# Shaping a minibinder against a putative pterin-4-alpha-carbinolamine dehydratase

The target was a putative pterin-4-alpha-carbinolamine dehydratase from Bacteroidota. Its binding site spanned an N-terminal helix, the following loop and strand, and a C-terminal helix rich in charged residues.

Target sequence: MIFLNKIRNFNTLQKKINTMWKEENNKLQRSFEFQDFSEAFAFMTRVALLAEKMNHHPHWTNEYNKVEFSLSTHDAGNIVTEKDHKLADAIEKIYK

Starting 85-residue minibinder: SDEEVEELVNDILIAVKEFDLDPEKVKRKMAKTRRGRKLWPVVKRLFELNEAGDDEGFKRTLRRVAREEGISALRTILRNLVESI

A model of the two together, with the target as the first chain:
């Protein structure tokens, strides 16, 4: 019982962090998957407007229903800064 | 959201209470990023509160961090803890 609960808890936690932003190699990264291209494009449109309002724009890619982000701050030497974390937080609000 | 904050608070508590985390391993992992270095003092305090059995202090600390640093700070903490298991 206790050993099985520990394995179950580990698997649950691992799945949760895999849907969170990860900072690695001087980039803040996350992927989103949607029902179809229309939903992905609508999301990207909202993110584009947000990025312009914040004057901080993502490196991102889209393949059909998947959108991938790789954030960094060019003016700071291509590292992750608070601007990237703020953009990531705002993107999450759009997604939810 | 307040619900999402409480979920993360509970997940962080589970990570610290149920797994035999090595604080030095967690520190080394958090030191690899600017945000991790900023948040390490919080995580160090969490280990101290857990050792003292002060679960309410533990949760209050995380709720304060979410208000002051944003919910993403809790996500960063959780990732560093889980990846140190």

All structures and binding outcomes here were computed, and none was measured. Each design was made from the incumbent, meaning the best binder up to that point. Residues belong to the binder unless labelled as the target's.

## Helix 1 and its neighbouring loop

The swap E18D, placed in the starting binder, seemed inconsequential for predicted binding. The shorter aspartate kept the hydrogen bond to target N9 and added a backbone hydrogen bond to target K6, with no evident benefit. The starting binder remained the incumbent.

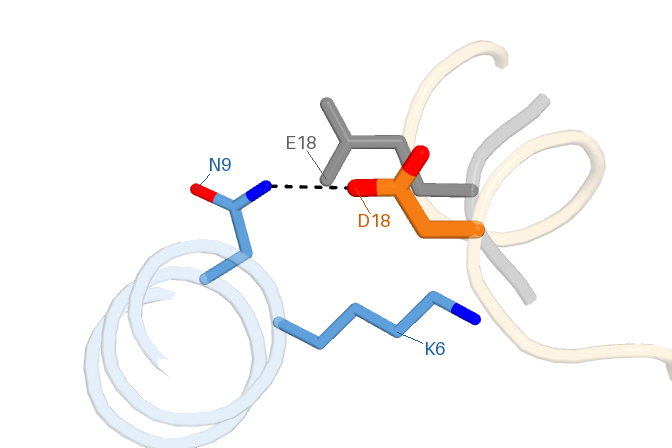
E18D beside target K6 and N9, with the old side chain gray, the new one orange and target residues blue. Dashes in these pictures mark polar contacts in a single prediction; the text follows the consensus of the predictions, so the two can differ.

Compared with the incumbent, the design carrying E18M, F19Y, R34F and E83S showed a large loss of predicted affinity. Originally, E18 bonded to target N9, F19 lay against target K6, N9 and F10, R34 met target I79 and V80, and E83 paired with target K22. The new complex could not be modelled reliably, so contacts could not single out a culprit.

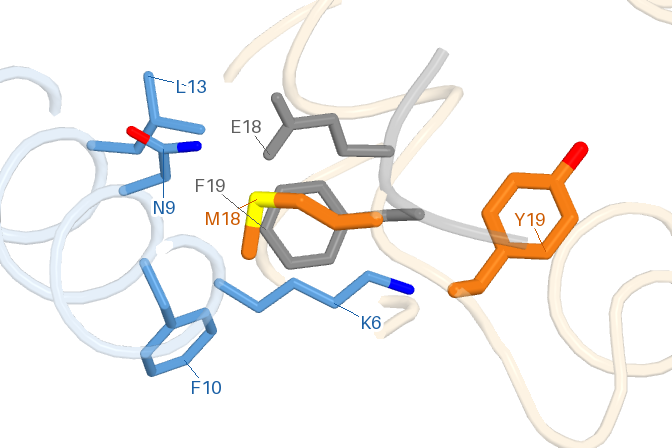
E18M and F19Y with target K6, N9, F10 and L13.

In this model, E4M with A15L appeared to leave the binder worse at binding. Leucine reached target L13, which alanine had only grazed, but methionine gave up the salt bridge to target K96. I14 and F19 also came away from target N9, suggesting that the extra bulk may have disturbed neighbouring packing.

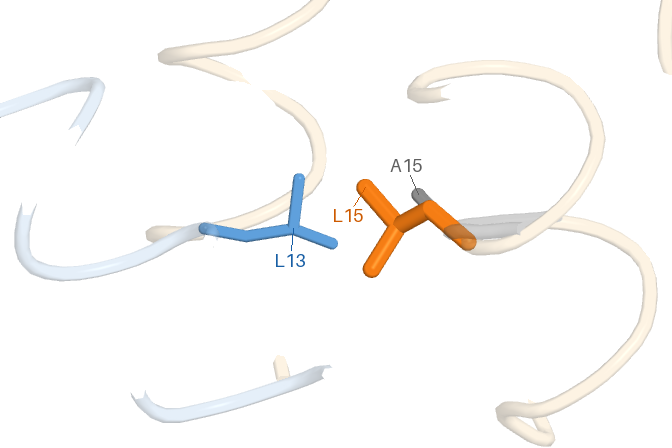
A15L beside target L13.

Under D11N and E18L, predicted binding was unaffected. N11 stayed against target L13 but lost the salt bridge to target K16, which paired with E7 instead. L18 traded a hydrogen bond for packing against target K6 and N9. These exchanges may have balanced out, and neither swap was kept.

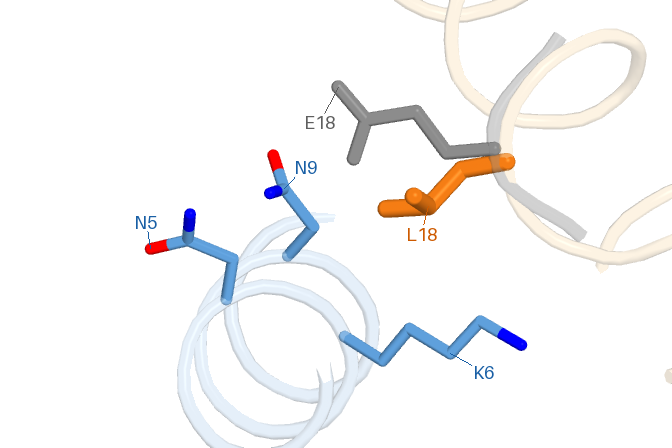
E18L with target N5, K6 and N9.

## Polar and charged positions on helices 1, 3 and 5

L8Q with S72D seemed strongly unfavorable to modelled binding. S72 had hydrogen-bonded to target D89, so an aspartate there plausibly met repulsion. The binder shifted, bringing D72 to target R30, F32 and Y95, while Q8 lost leucine's faint contact with target M20. Neither swap was tested alone.

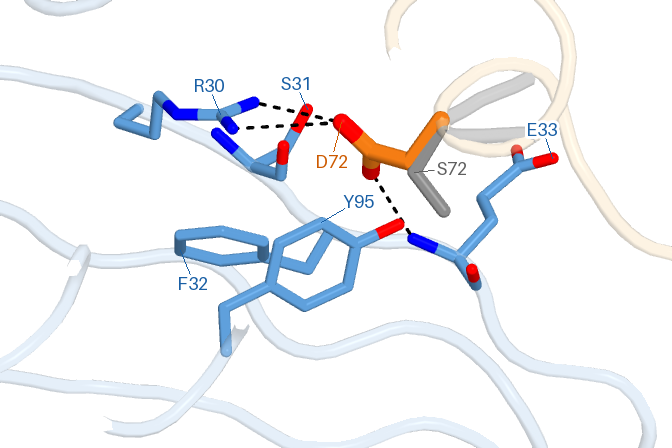
S72D with target R30, F32, E33 and Y95, the old binder laid onto the new pose.

Relative to the incumbent, the E4S design showed essentially no change in predicted affinity and was set aside. Serine dropped the salt bridge to target K96 without replacing it. That pair therefore looked dispensable, as exposed salt bridges often are, which cast more suspicion on A15L in the earlier design.

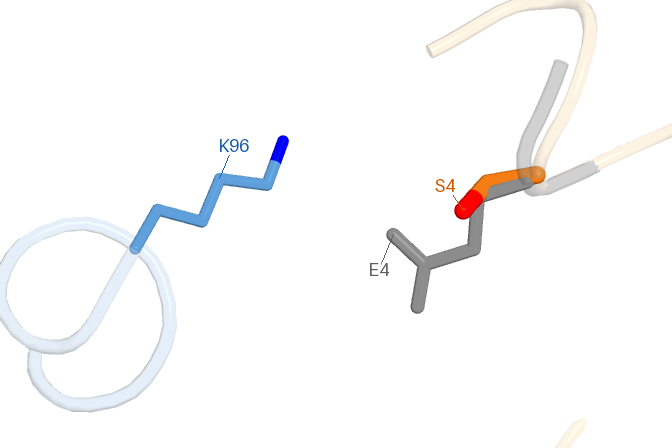
E4S beside target K96.

D11L with R75Q appeared to make the modelled binder better at binding. L11 lay against target L13 and K16, while E7 took over the salt bridge to that lysine. Q75 kept the contact with target M20 without putting a positive charge near target K96. Better nonpolar packing, reduced repulsion or both could explain the gain, and this design became the incumbent.

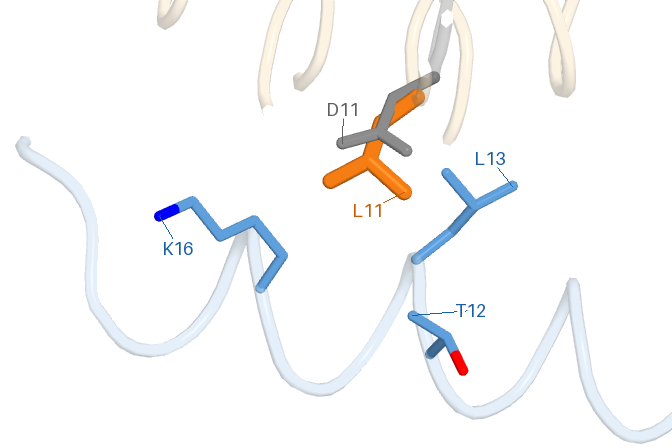
D11L with target T12, L13 and K16.

With K44E, computed binding stayed about the same. Neither residue at this helix 3 position made lasting contact with the target, and the charge reversal was not carried forward.

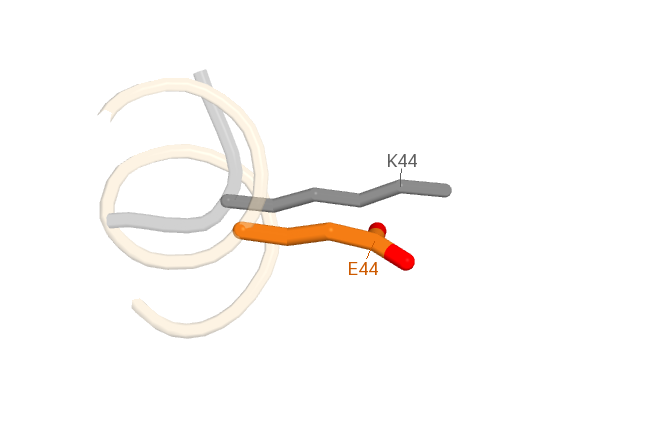
K44E, with no target residue close enough to draw.

## Helix 5 and the flanking contacts

S72L seemed to make little difference to predicted binding and was not adopted. Leucine gained packing against target W21, A88, D89 and E92, but serine's side-chain hydrogen bond to target D89 went, as did the bond from R35 to target H85. Gains and losses may have cancelled.

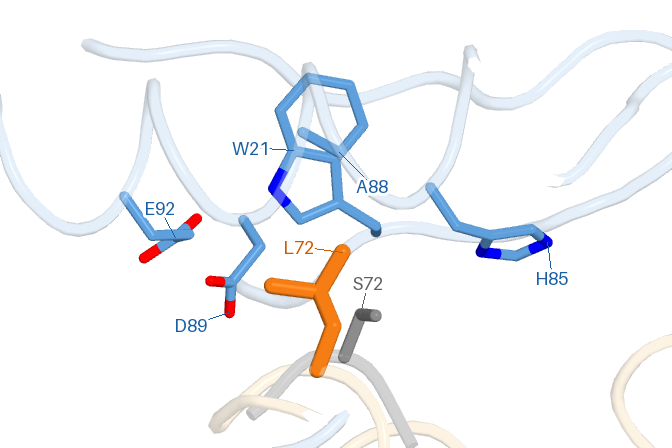
S72L among target W21, H85, A88, D89 and E92.

Against the incumbent, the design with E4Q, L8V, L11F and K38E showed no real change in predicted affinity. F11 extended its packing to target T12, but Q4 lost a salt bridge to target K16, and V8 scarcely reached that lysine. E38 turned an attraction to target E82 into a like-charge pairing. The aromatic ring may have offset these costs, but nothing was kept.

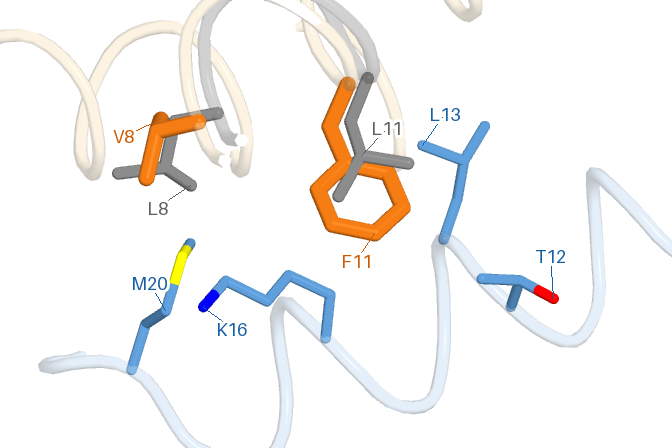
L11F and L8V with target T12, L13, K16 and M20.

In the model, L8N, G70E, S72P and E83K together left the binder far worse at binding. E70 put a negative charge beside target D89, while proline, lacking both a hydroxyl and a backbone NH, lost serine's hydrogen bonds to it. N8 loosened from target K16, and K83 found no stable partner. Disruption around target D89 was a plausible cause, though not an isolated one.

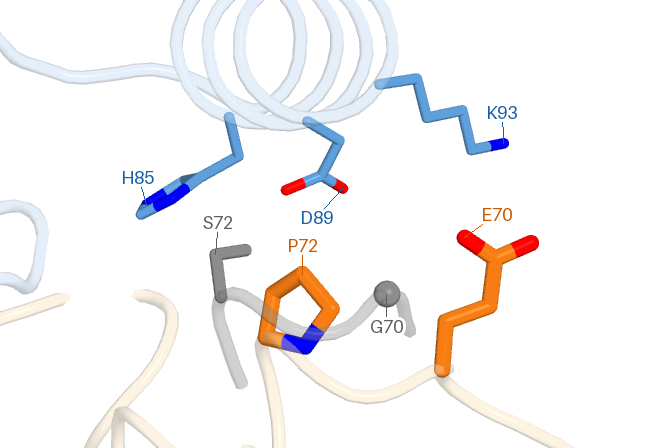
S72P and G70E with target H85, D89 and K93.

Under R35K, E69Y, L78I and R79N, predicted binding was much worse. R79 had hydrogen-bonded to the backbone of target I17, M20 and W21, whereas the short asparagine only rested against target K22. K35 lost hold of target H85, Y69 made no lasting contact, and I78 added target L13. Losing the arginine contacts may have outweighed that extra packing.

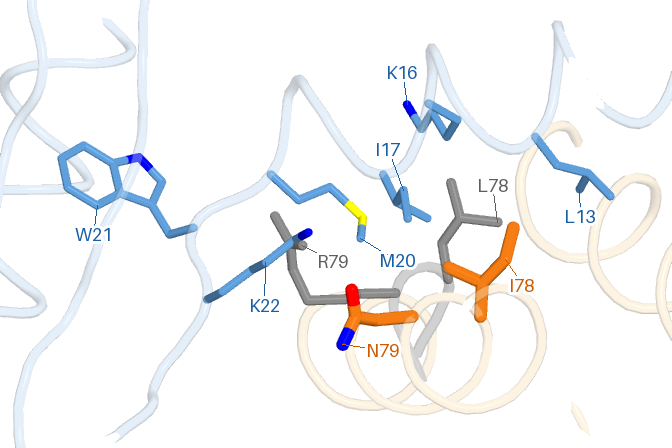
R79N and L78I with target L13, I17, M20, W21 and K22.

S72V, placed alone in the incumbent, seemed favorable to predicted binding and was carried forward. Valine nestled against target W21, A88 and D89 and kept the backbone hydrogen bond to the last of these, while Q75 gained a bond to the backbone of target W21. Leucine had given up the same hydrogen bonds without a net gain, so valine's compact shape probably mattered.

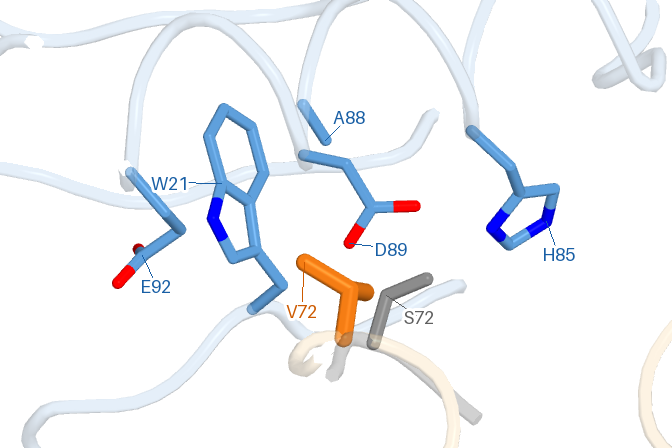
S72V among target W21, H85, A88, D89 and E92.

Compared with this new incumbent, the binder carrying F19L and R79K showed a large drop in predicted affinity. L19 retained target F10 and L13 but lost target K6 and N9. K79 still bonded to the backbone of target I17, but no longer to target M20 or W21, consistent with lysine's inability to spread hydrogen bonds as arginine does. Either swap could have dominated.

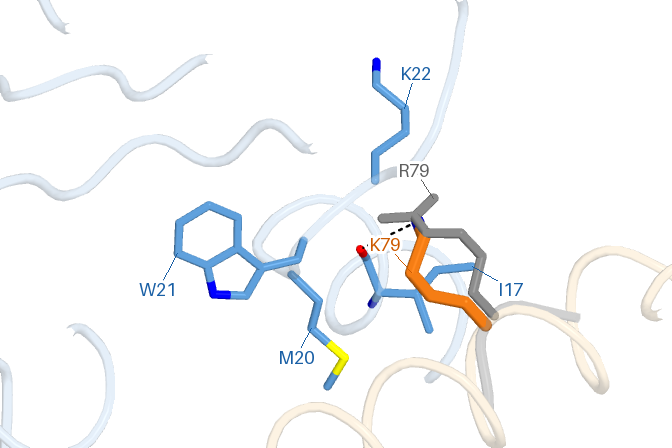
R79K with target I17, M20, W21 and K22.

V72F appeared to leave the modelled binder far worse at binding. The ring still touched target W21 but reached target L28 and H85, abandoning target A88 and the backbone hydrogen bond to target D89. Phenylalanine was probably too large to sit where valine had.

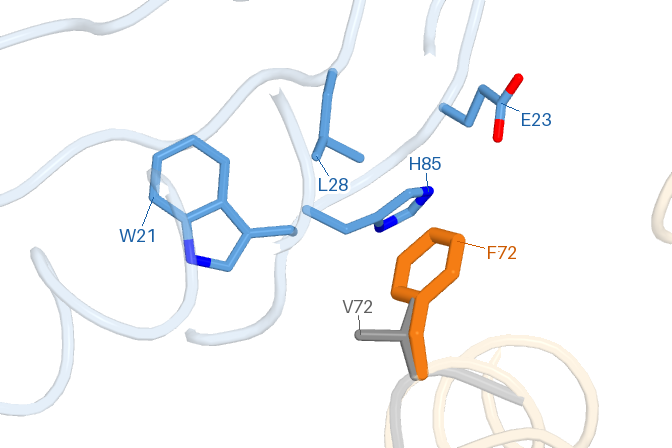
V72F with target W21, E23, L28 and H85, the old binder laid onto the new pose.

## Contacts with the target's two terminal helices

With K17E, R35Y, I71M and Q75E, computed binding was much weaker. Y35 stayed against target H85 but lost the salt bridge to target E82. M71 no longer rested on target E92, and E75 brought a negative charge near that same glutamate. Position 17 stayed out of contact, so a poorer match to the target's acidic surface was the likelier explanation.

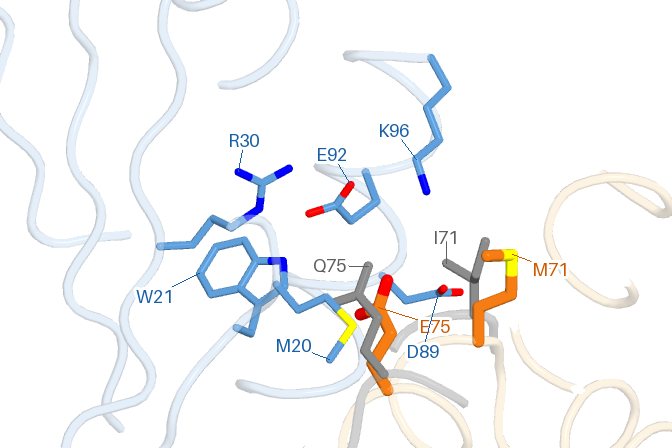
Q75E and I71M with target M20, W21, D89 and E92.

E4R, L13K, N50A and S84A together seemed favorable to predicted binding, and all four entered the incumbent. E4 had sat near the like-charged target E92. Arginine instead formed a salt bridge with it and a hydrogen bond to its backbone, still resting against target K96. The other positions made no lasting target contact, so E4R was the probable contributor, although it was never tested alone.

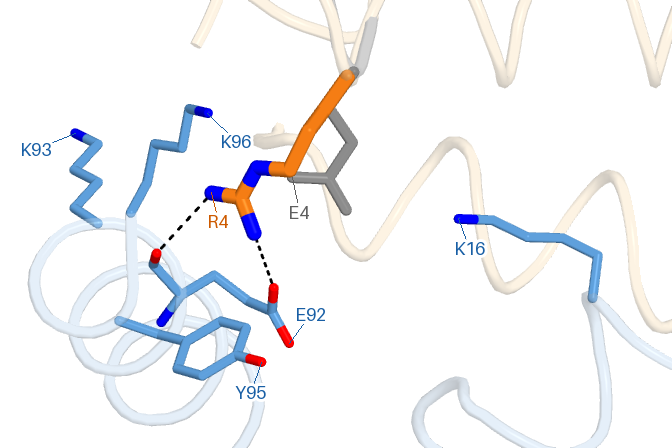
E4R with target K16, E92, K93, Y95 and K96.

In comparison to the incumbent, the design carrying E18F and F19Q showed a loss of predicted affinity. F18 gave up the hydrogen bond to target N9 and only brushed target K6. Q19 bonded to that lysine's backbone and kept target L13, but lost the ring's broader packing, including target F10. A new salt bridge from D20 to target K6 apparently did not compensate.

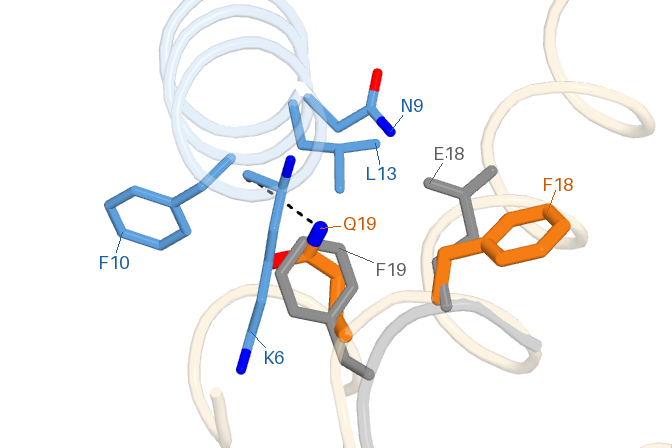
F19Q and E18F with target K6, N9, F10 and L13.

## The interface as a whole

The best design carried E4R, D11L, L13K, N50A, S72V, R75Q and S84A. It was predicted to bind far better than the starting binder, with a confidently modelled interface.

Final sequence: SDERVEELVNLIKIAVKEFDLDPEKVKRKMAKTRRGRKLWPVVKRLFELAEAGDDEGFKRTLRRVAREEGIVALQTILRNLVEAI

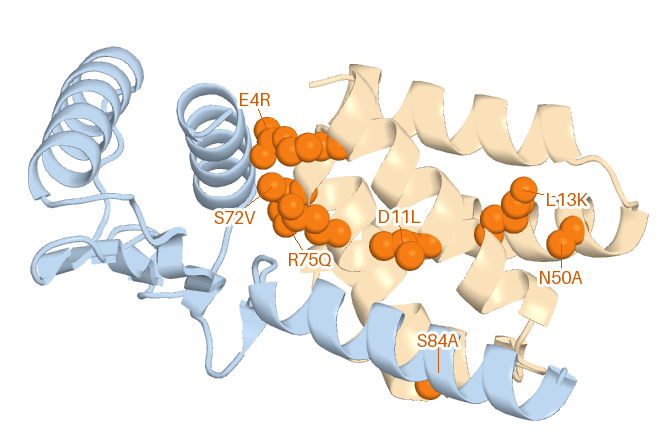
The final complex, with the target pale blue, the binder pale orange and side chains that differ from the start as orange spheres.

The predictions favored nonpolar cover for target F10, L13, I17 and M20, supplied by L11, F19, L78, V82 and I85. They also favored a compact valine at position 72 against target W21 and A88, with backbone hydrogen bonds from positions 71 and 72 to target D89. Neutral Q75 and the long R79 bonded to the backbone around target W21. At the edges, R4 paired with target E92, R35 and K38 with target E82, and E7 with target K16.

The clearest thing to avoid was a bulky ring at position 72. Designs that put acids at 70, 72 or 75, put proline at 72, or replaced F19, R35 or R79 were also predicted to bind worse, although those swaps always came with others. Overall, the models preferred snug hydrophobic packing, intact backbone hydrogen bonds and no added negative charge facing target D89 and E92.